# Editing an antibody Fv against a bacterial methyltransferase-like protein

The target was a bacterial methylated-DNA-protein-cysteine methyltransferase-like protein.

Target (residues cited without a prefix): MTNDTSFYENVYKIVRQIPKGSVATYGLIAHWLGSQRASRAVGWALRAAPSGIPAHRVVKKDGTLAHAGVFGGEDFQRGWLEKEGVTFDQEGKVNMEHHVWPGPDDG

Starting Fv (heavy chain H: and light chain L:, each numbered sequentially): VH: QVQLVESGGGLVQPGGSLRLSCAASGLTVSDYDMNWVRQAPGKGLEWVSVIFIGGVTYYADSVKGRFTISRHNSKNTLYLEMNSLRPEDTAVYYCARIRLLLGLGMDVWGQGTTVTVSS VL: DIQLTQSPSSLSASVGDRVTITCQASQDISDYLNWYQQKPGKAPKLLIYDATSLHTGVPSRFSASGSGTDFTFTISSLQPEDIATYYCQHSDYDSGFIWTFGGGTKVEIK

A model of the two together, with the target as the first chain:
Amino acid sequence: MTNDTSFYENVYKIVRQIPKGSVATYGLIAHWLGSQRASRAVGWALRAAPSGIPAHRVVKKDGTLAHAGVFGGEDFQRGWLEKEGVTFDQEGKVNMEHHVWPGPDDG
Amino acid sequence: QVQLVESGGGLVQPGGSLRLSCAASGLTVSDYDMNWVRQAPGKGLEWVSVIFIGGVTYYADSVKGRFTISRHNSKNTLYLEMNSLRPEDTAVYYCARIRLLLGLGMDVWGQGTTVTVSS
Amino acid sequence: DIQLTQSPSSLSASVGDRVTITCQASQDISDYLNWYQQKPGKAPKLLIYDATSLHTGVPSRFSASGSGTDFTFTISSLQPEDIATYYCQHSDYDSGFIWTFGGGTKVEIK
């Protein structure tokens, strides 16, 4: 029996592993969880993330950041990522080719 | 059998306070995100507040600062504390279970408890 | 903030008729729309989630389609027990964080 608590815990377990200077997408996290079409549920779980979960390192597939209201202001997610060494293109999207985390099993 | 049962509604004057309860059986309230949703007489559904599994809460702008959602895990009960009540808070109040993988839909609802705010 | 506009606000139809209800979002919400049925005096019941998916136990005469801003809910052959008000509903992690309901569509039998 799968309850929503285990889904939350599994999301946080993966997100906690994203290194400083790297990002993942909602869809990649859903894929690593084996949950087809769970990207929205991943985003929802991250909205409720406790202190210490690096939810700011999760972005949309094309590198677009979350809506400004998610992190308390338009500049907060970007500013935190820039402090970690993440770079952005002219459209304000993360340079995904440089920063995408290959996953929890990348040795 | 999964069931949610609201209680604590009643008649109260403007500026008054009430605490609603939502007792669960057949489900553990701490395993799910939980909503309060209200419905004014003859009107549609209006979201009021959510409590997430981890305890994070959010509120509709119309109730923010006046209402507090909480739960007591050992009693398996969700609460809504309502202060500074206004006539526009008059409604049937439902508690509901949210399911992440059912589109954030509410798949279990109580039958509601009625709050009337009137002089 | 997302607004959902349902049309019509009410309708009357005969048993066996095809009934169509629309829900229009103020901006693109992908397939993040659910449909509920509320029978008189009862709590709402989830019928459809993620725009098109039938919840467990929902009769196959209910269906829905759409994405983006325009969504449709259909009862293929109206039954007497389908007298209810139908609501669309949206929520998403990314936009100001709210559950938003449409105004409802009351369905009656002629």

All structures and effects described here were predicted by a model, and none was tested by experiment.

## L:Asp94Ser

The first variant put serine in place of L:Asp94 in CDR-L3, which formed a salt bridge with Lys60 and hydrogen bonds with His67. Predicted affinity was lower than for the parent, meaning the best design so far, and the edit was dropped. Serine only grazed Arg47, His67 and Val70, probably because a short, neutral side chain could not replace the carboxylate.

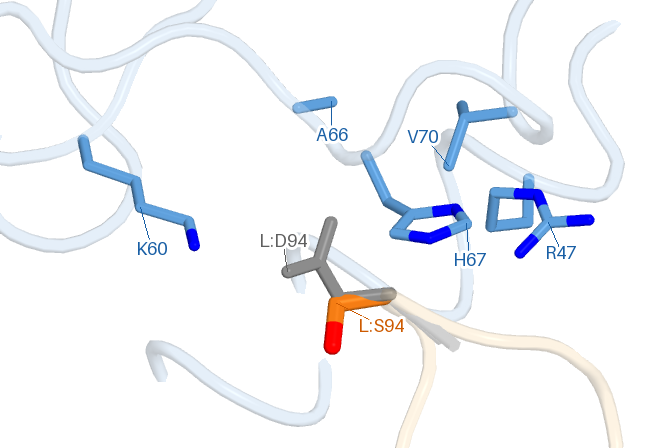
L:Asp94Ser near Arg47, Lys60 and His67, with the old side chain in gray, the new one in orange and target residues in blue. Only one of the repeated predictions is pictured each time, with dashes for its possible hydrogen bonds; some don't hold up in repeat predictions, and the text doesn't count them.

## H:Leu101Phe and L:Thr52Ser

These edits replaced H:Leu101 in CDR-H3, which brushed Ala38 and Ala41, and L:Thr52 in CDR-L2, which had no lasting target contact. Computed binding went up, and the variant became the parent. The phenylalanine lay against Phe7 and Ala41, while the serine remained out of contact. Elsewhere, H:Tyr58 gained a hydrogen bond to the Arg47 backbone. Better coverage of a hydrophobic patch was a plausible cause, although neither edit was tried alone.

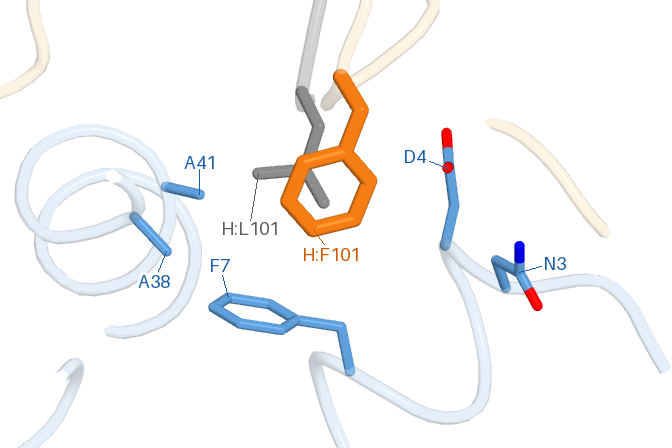
H:Leu101Phe beside the target's Phe7, Ala38 and Ala41.

## H:Leu100Tyr and L:Asp94Gly

Tyrosine replaced H:Leu100, a CDR-H3 residue nestled among Asp4, Phe7, Tyr8, Ala41 and Trp44, and glycine replaced L:Asp94, the partner of Lys60. The variant was far inferior by the score and was discarded. No reliable bound arrangement emerged, so crowding by the ring and loss of the salt bridge remained conjectures.

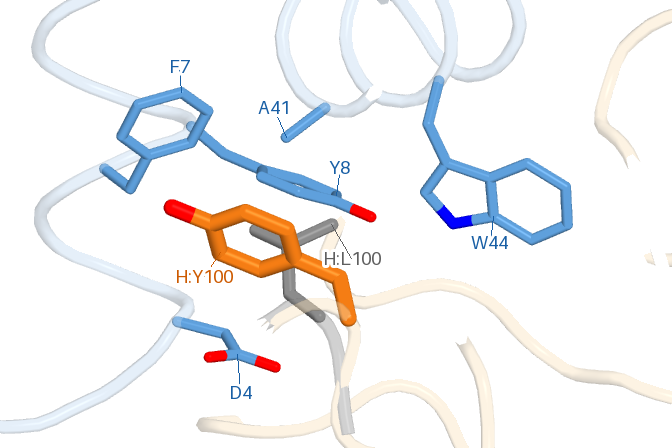
H:Leu100Tyr with the target's Phe7, Tyr8 and Trp44.

## L:Ser91Ile

L:Ser91 in CDR-L3, in faint contact with Arg40, became isoleucine. The edit was predicted to be neutral and was not kept. Isoleucine reached Trp44, but H:Phe101 lost contact with Ala41 and L:Asp94 lost its hydrogen bond to the His67 backbone. Gains and losses may have cancelled.

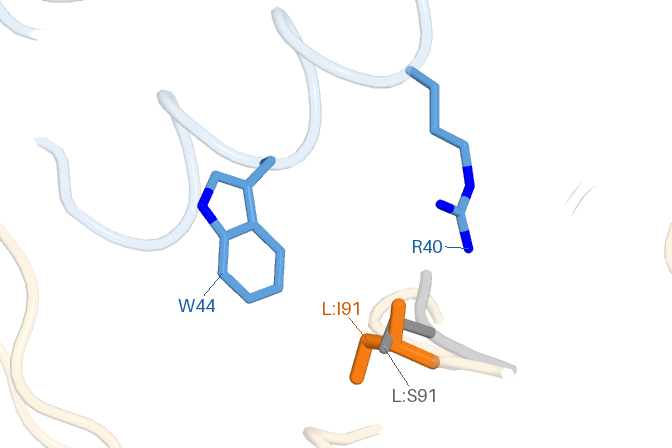
L:Ser91Ile near the target's Arg40 and Trp44.

## H:Asp33Glu

H:Asp33 in CDR-H1, hydrogen-bonded to Tyr8 and Trp44, was lengthened to glutamate. Computed binding went down sharply, and the parent stood. Glutamate kept the bond to Tyr8 but not to Trp44, and CDR-H2 lost contacts with Asp4, Ala48 and the Arg47 backbone. Since the charge was unchanged, the extra length probably disturbed the fit.

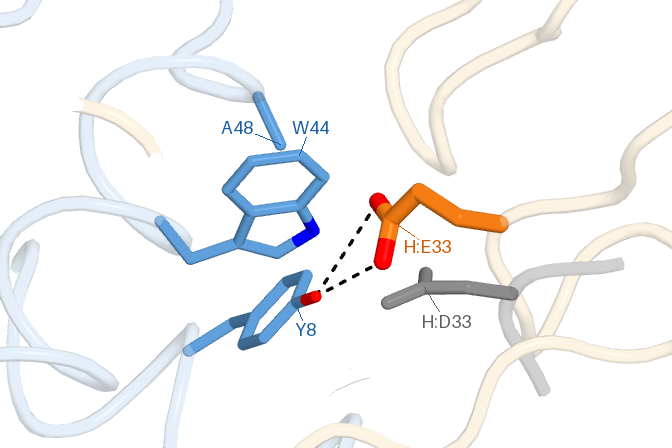
H:Asp33Glu with the target's Tyr8, Trp44 and Ala48.

## H:Asp33Leu

The same aspartate, partner of Tyr8 and Trp44, was changed to leucine. This edit was predicted to be strongly deleterious and was rejected. The complex could not be modelled with confidence, but a bulkier side chain unable to accept hydrogen bonds would plausibly sit poorly beside the Tyr8 hydroxyl.

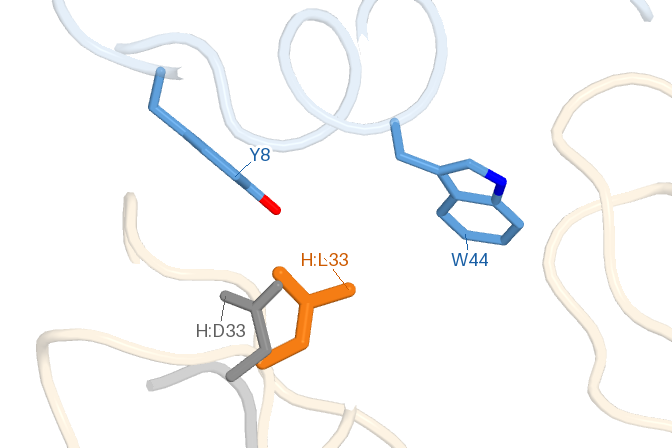
H:Asp33Leu beside the target's Tyr8 and Trp44.

## H:Asp33Gly and H:Tyr58Phe

This variant removed the H:Asp33 side chain from beside Tyr8 and Trp44, along with the hydroxyl of H:Tyr58 in CDR-H2, which bonded to the Arg47 backbone. Predicted affinity was much lower, and neither edit was kept. Glycine made no persistent contact, and phenylalanine rested on Arg47 without the hydrogen bond. Either polar loss could have contributed.

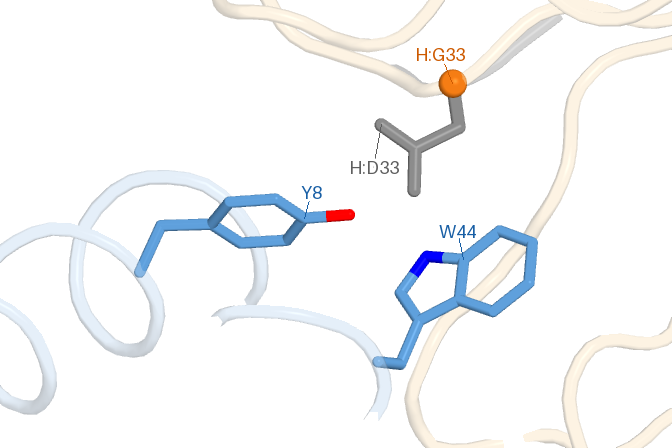
H:Asp33Gly near the target's Tyr8 and Trp44.

## L:Asp50Phe

Phenylalanine replaced L:Asp50 in CDR-L2, which formed a salt bridge with Arg40. By the score, the variant was inferior, leaving the parent in place. The ring found no stable partner, suggesting that a useful charge pair had been given up for little return.

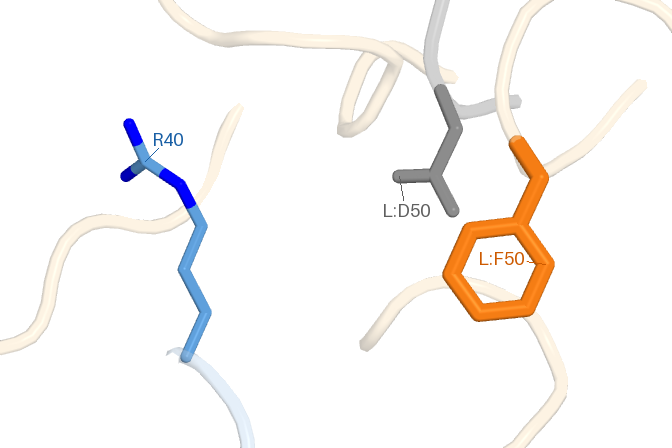
L:Asp50Phe and the target's Arg40.

## H:Leu100Asn and L:Asp94Asn

Asparagine replaced both H:Leu100, in its largely aromatic pocket, and L:Asp94, opposite Lys60. Computed binding went down steeply, and the pair was dropped. The modelled complex was too uncertain to interpret. A polar amide among nonpolar rings, the missing negative charge, or both may have been responsible.

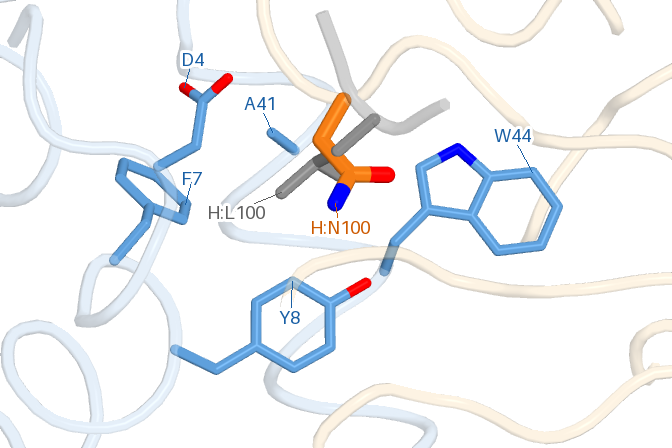
H:Leu100Asn with the target's Phe7, Tyr8 and Trp44.

## H:Leu100Phe

H:Leu100, touching Asp4, Phe7, Tyr8, Ala41 and Trp44, was next changed alone to phenylalanine. Predicted affinity was far lower, so leucine stayed. The ring touched the same residues and the backbone hydrogen bond to Asp4 survived, although neighboring H:Phe101 lost Ala41. These contacts hardly explained so large an effect; the pocket may have suited the size and shape of leucine better.

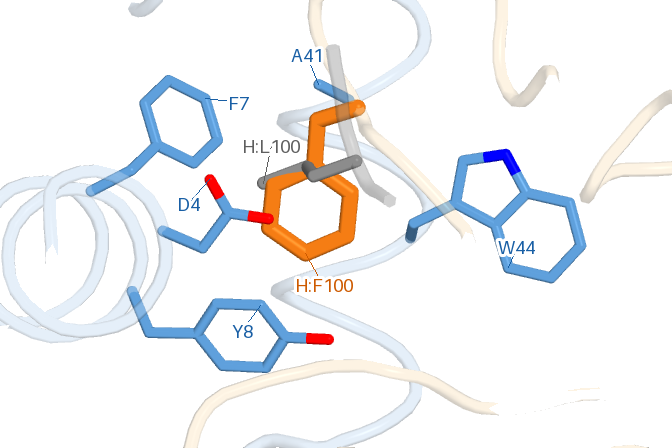
H:Leu100Phe among the target's Asp4, Phe7, Tyr8, Ala41 and Trp44.

## H:Leu104Phe

H:Leu104 in CDR-H3, lying against Arg40 and Trp44, was likewise changed to phenylalanine. The variant was superior by the score and became the parent. The ring engaged Trp44 alone, while L:Ser91 gained contact with Trp44 and a backbone hydrogen bond to Arg40, and H:Tyr58 added a bond to Arg47. Aromatic packing and these adjustments apparently outweighed the loss of Trp44's contact with L:Trp99 and its hydrogen bond to H:Asp33.

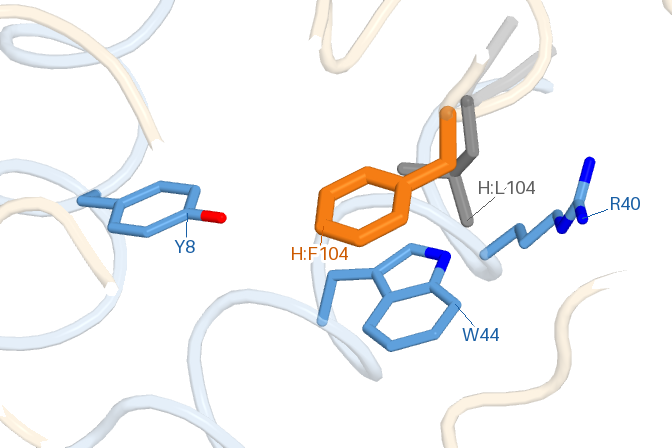
H:Leu104Phe near the target's Tyr8, Arg40 and Trp44.

## H:Asp33Glu alongside H:Phe104

Glutamate again replaced H:Asp33, which in the new parent engaged only Tyr8. The edit was predicted to be severely deleterious and was not adopted. The Tyr8 bond persisted, but the carboxylate lay close to Asp4, and H:Asp31 lost its backbone hydrogen bonds to Thr2 and Thr5. Excess length again seemed the likely problem, here perhaps compounded by charge repulsion.

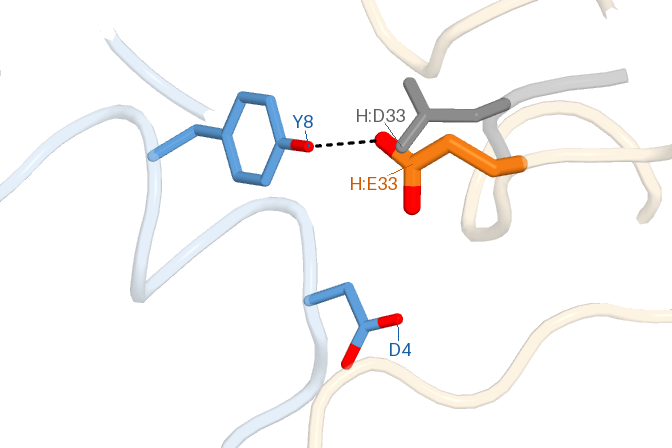
H:Asp33Glu beside the target's Asp4 and Tyr8.

## L:Asp94Phe

L:Asp94, which paired with Lys60, touched Ala66 and bonded to the His67 backbone, became phenylalanine. Computed binding went down, and aspartate was retained. The ring settled against Tyr26, Lys60, Leu65 and Ala66, but this packing apparently could not repay the polar interactions that serine had also forfeited.

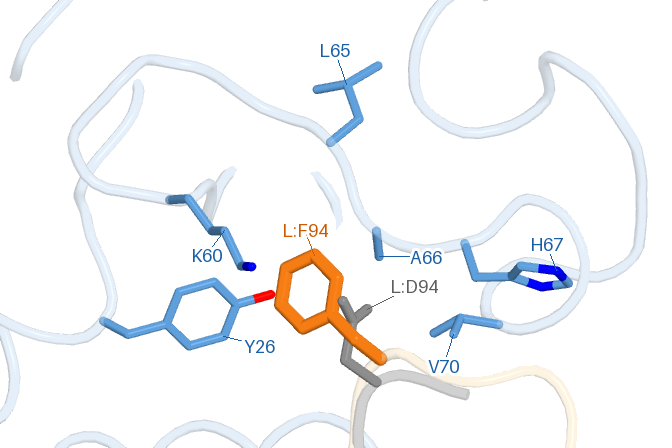
L:Asp94Phe with the target's Tyr26, Lys60, Leu65 and Ala66.

## L:Tyr93Val and L:Ser95Tyr

In CDR-L3, valine replaced L:Tyr93, which spanned Tyr26, Arg40, Gly43 and Trp44, and tyrosine replaced L:Ser95. Both original residues made backbone hydrogen bonds to Arg47. Predicted affinity was lower, and the parent was unchanged. Valine kept its Arg47 bond but no longer reached Tyr26 or Arg40, while the new tyrosine merely skimmed Arg47 and His67. Reduced coverage or the missing bond could have accounted for the decline.

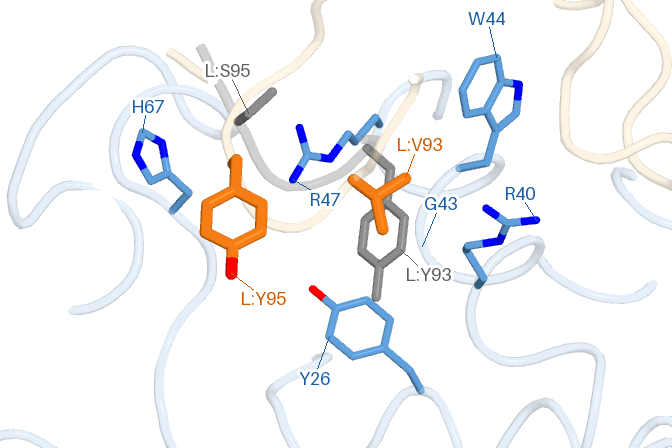
L:Tyr93Val and L:Ser95Tyr near the target's Tyr26, Arg40, Trp44, Arg47 and His67.

## H:Tyr58Lys and L:Asp92Val

H:Tyr58, which lay against Arg47 and hydrogen-bonded to it, became lysine. L:Asp92 in CDR-L3, at the fringe of Trp44 and Arg47, became valine. The pair was predicted to be deleterious and was set aside. Neither new residue held a target contact. Losing the tyrosine's interactions and making the surroundings of Arg47 more positive were both plausible costs.

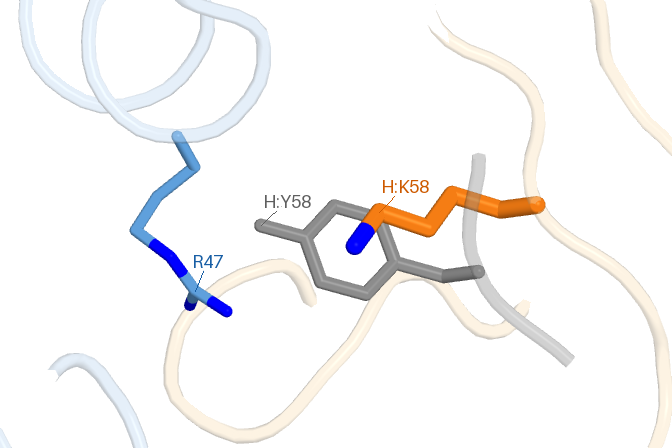
H:Tyr58Lys and the target's Arg47.

## H:Leu100Ile and L:Tyr32Val

Isoleucine replaced H:Leu100 in the aromatic pocket, and valine replaced L:Tyr32, a CDR-L1 residue resting on Arg40. The variant was inferior by the score and was not carried forward. Valine still touched Arg40, whereas isoleucine kept Asp4 and Tyr8 but lost Phe7, Ala41 and Trp44. Branching nearer the backbone may have left the pocket underfilled, though the two effects were not separated.

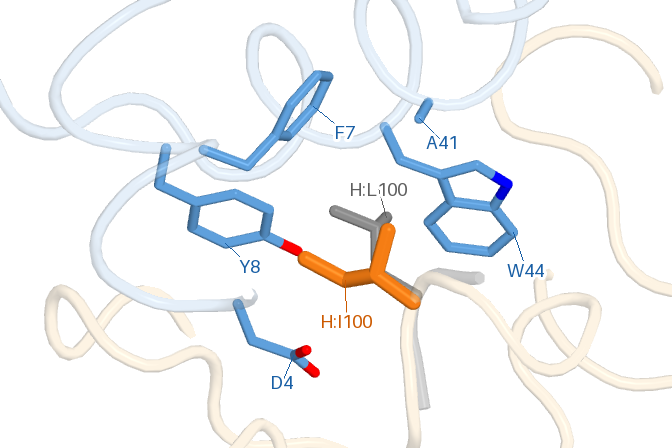
H:Leu100Ile with the target's Asp4, Phe7, Tyr8, Ala41 and Trp44.

## The final design and the target's preferences

The best design carried H:Leu101Phe, L:Thr52Ser and H:Leu104Phe. Its predicted affinity was far higher than that of the starting Fv, and its interface was modelled with confidence.

Final Fv: VH: QVQLVESGGGLVQPGGSLRLSCAASGLTVSDYDMNWVRQAPGKGLEWVSVIFIGGVTYYADSVKGRFTISRHNSKNTLYLEMNSLRPEDTAVYYCARIRLFLGFGMDVWGQGTTVTVSS VL: DIQLTQSPSSLSASVGDRVTITCQASQDISDYLNWYQQKPGKAPKLLIYDASSLHTGVPSRFSASGSGTDFTFTISSLQPEDIATYYCQHSDYDSGFIWTFGGGTKVEIK

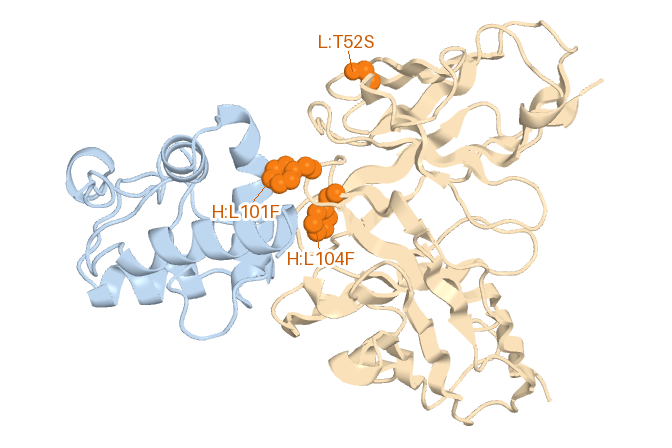
The final complex, with the target in pale blue, the binder in pale orange and side chains that differ from the start as orange spheres.

The predictions favored a hydrophobic CDR-H3 fitted to Phe7, Tyr8, Ala41 and Trp44. Leucine was preferred at H:100 and phenylalanine at H:104, while phenylalanine at H:101 was supported only as part of a pair. The same leucine-to-phenylalanine edit could thus raise or sharply lower computed binding, depending on its site.

Around this core, the predictions favored aspartates at H:33 for Tyr8, at L:50 for Arg40, and at L:94 for Lys60 and the His67 backbone. Paired edits suggested, less firmly, keeping tyrosines at H:58 against Arg47 and at L:93 across Tyr26, Arg40 and Trp44. The predictions argued against enlarging H:Leu100, lengthening H:Asp33 or making it nonpolar, and trading the salt bridges to Arg40 or Lys60 for hydrophobic bulk.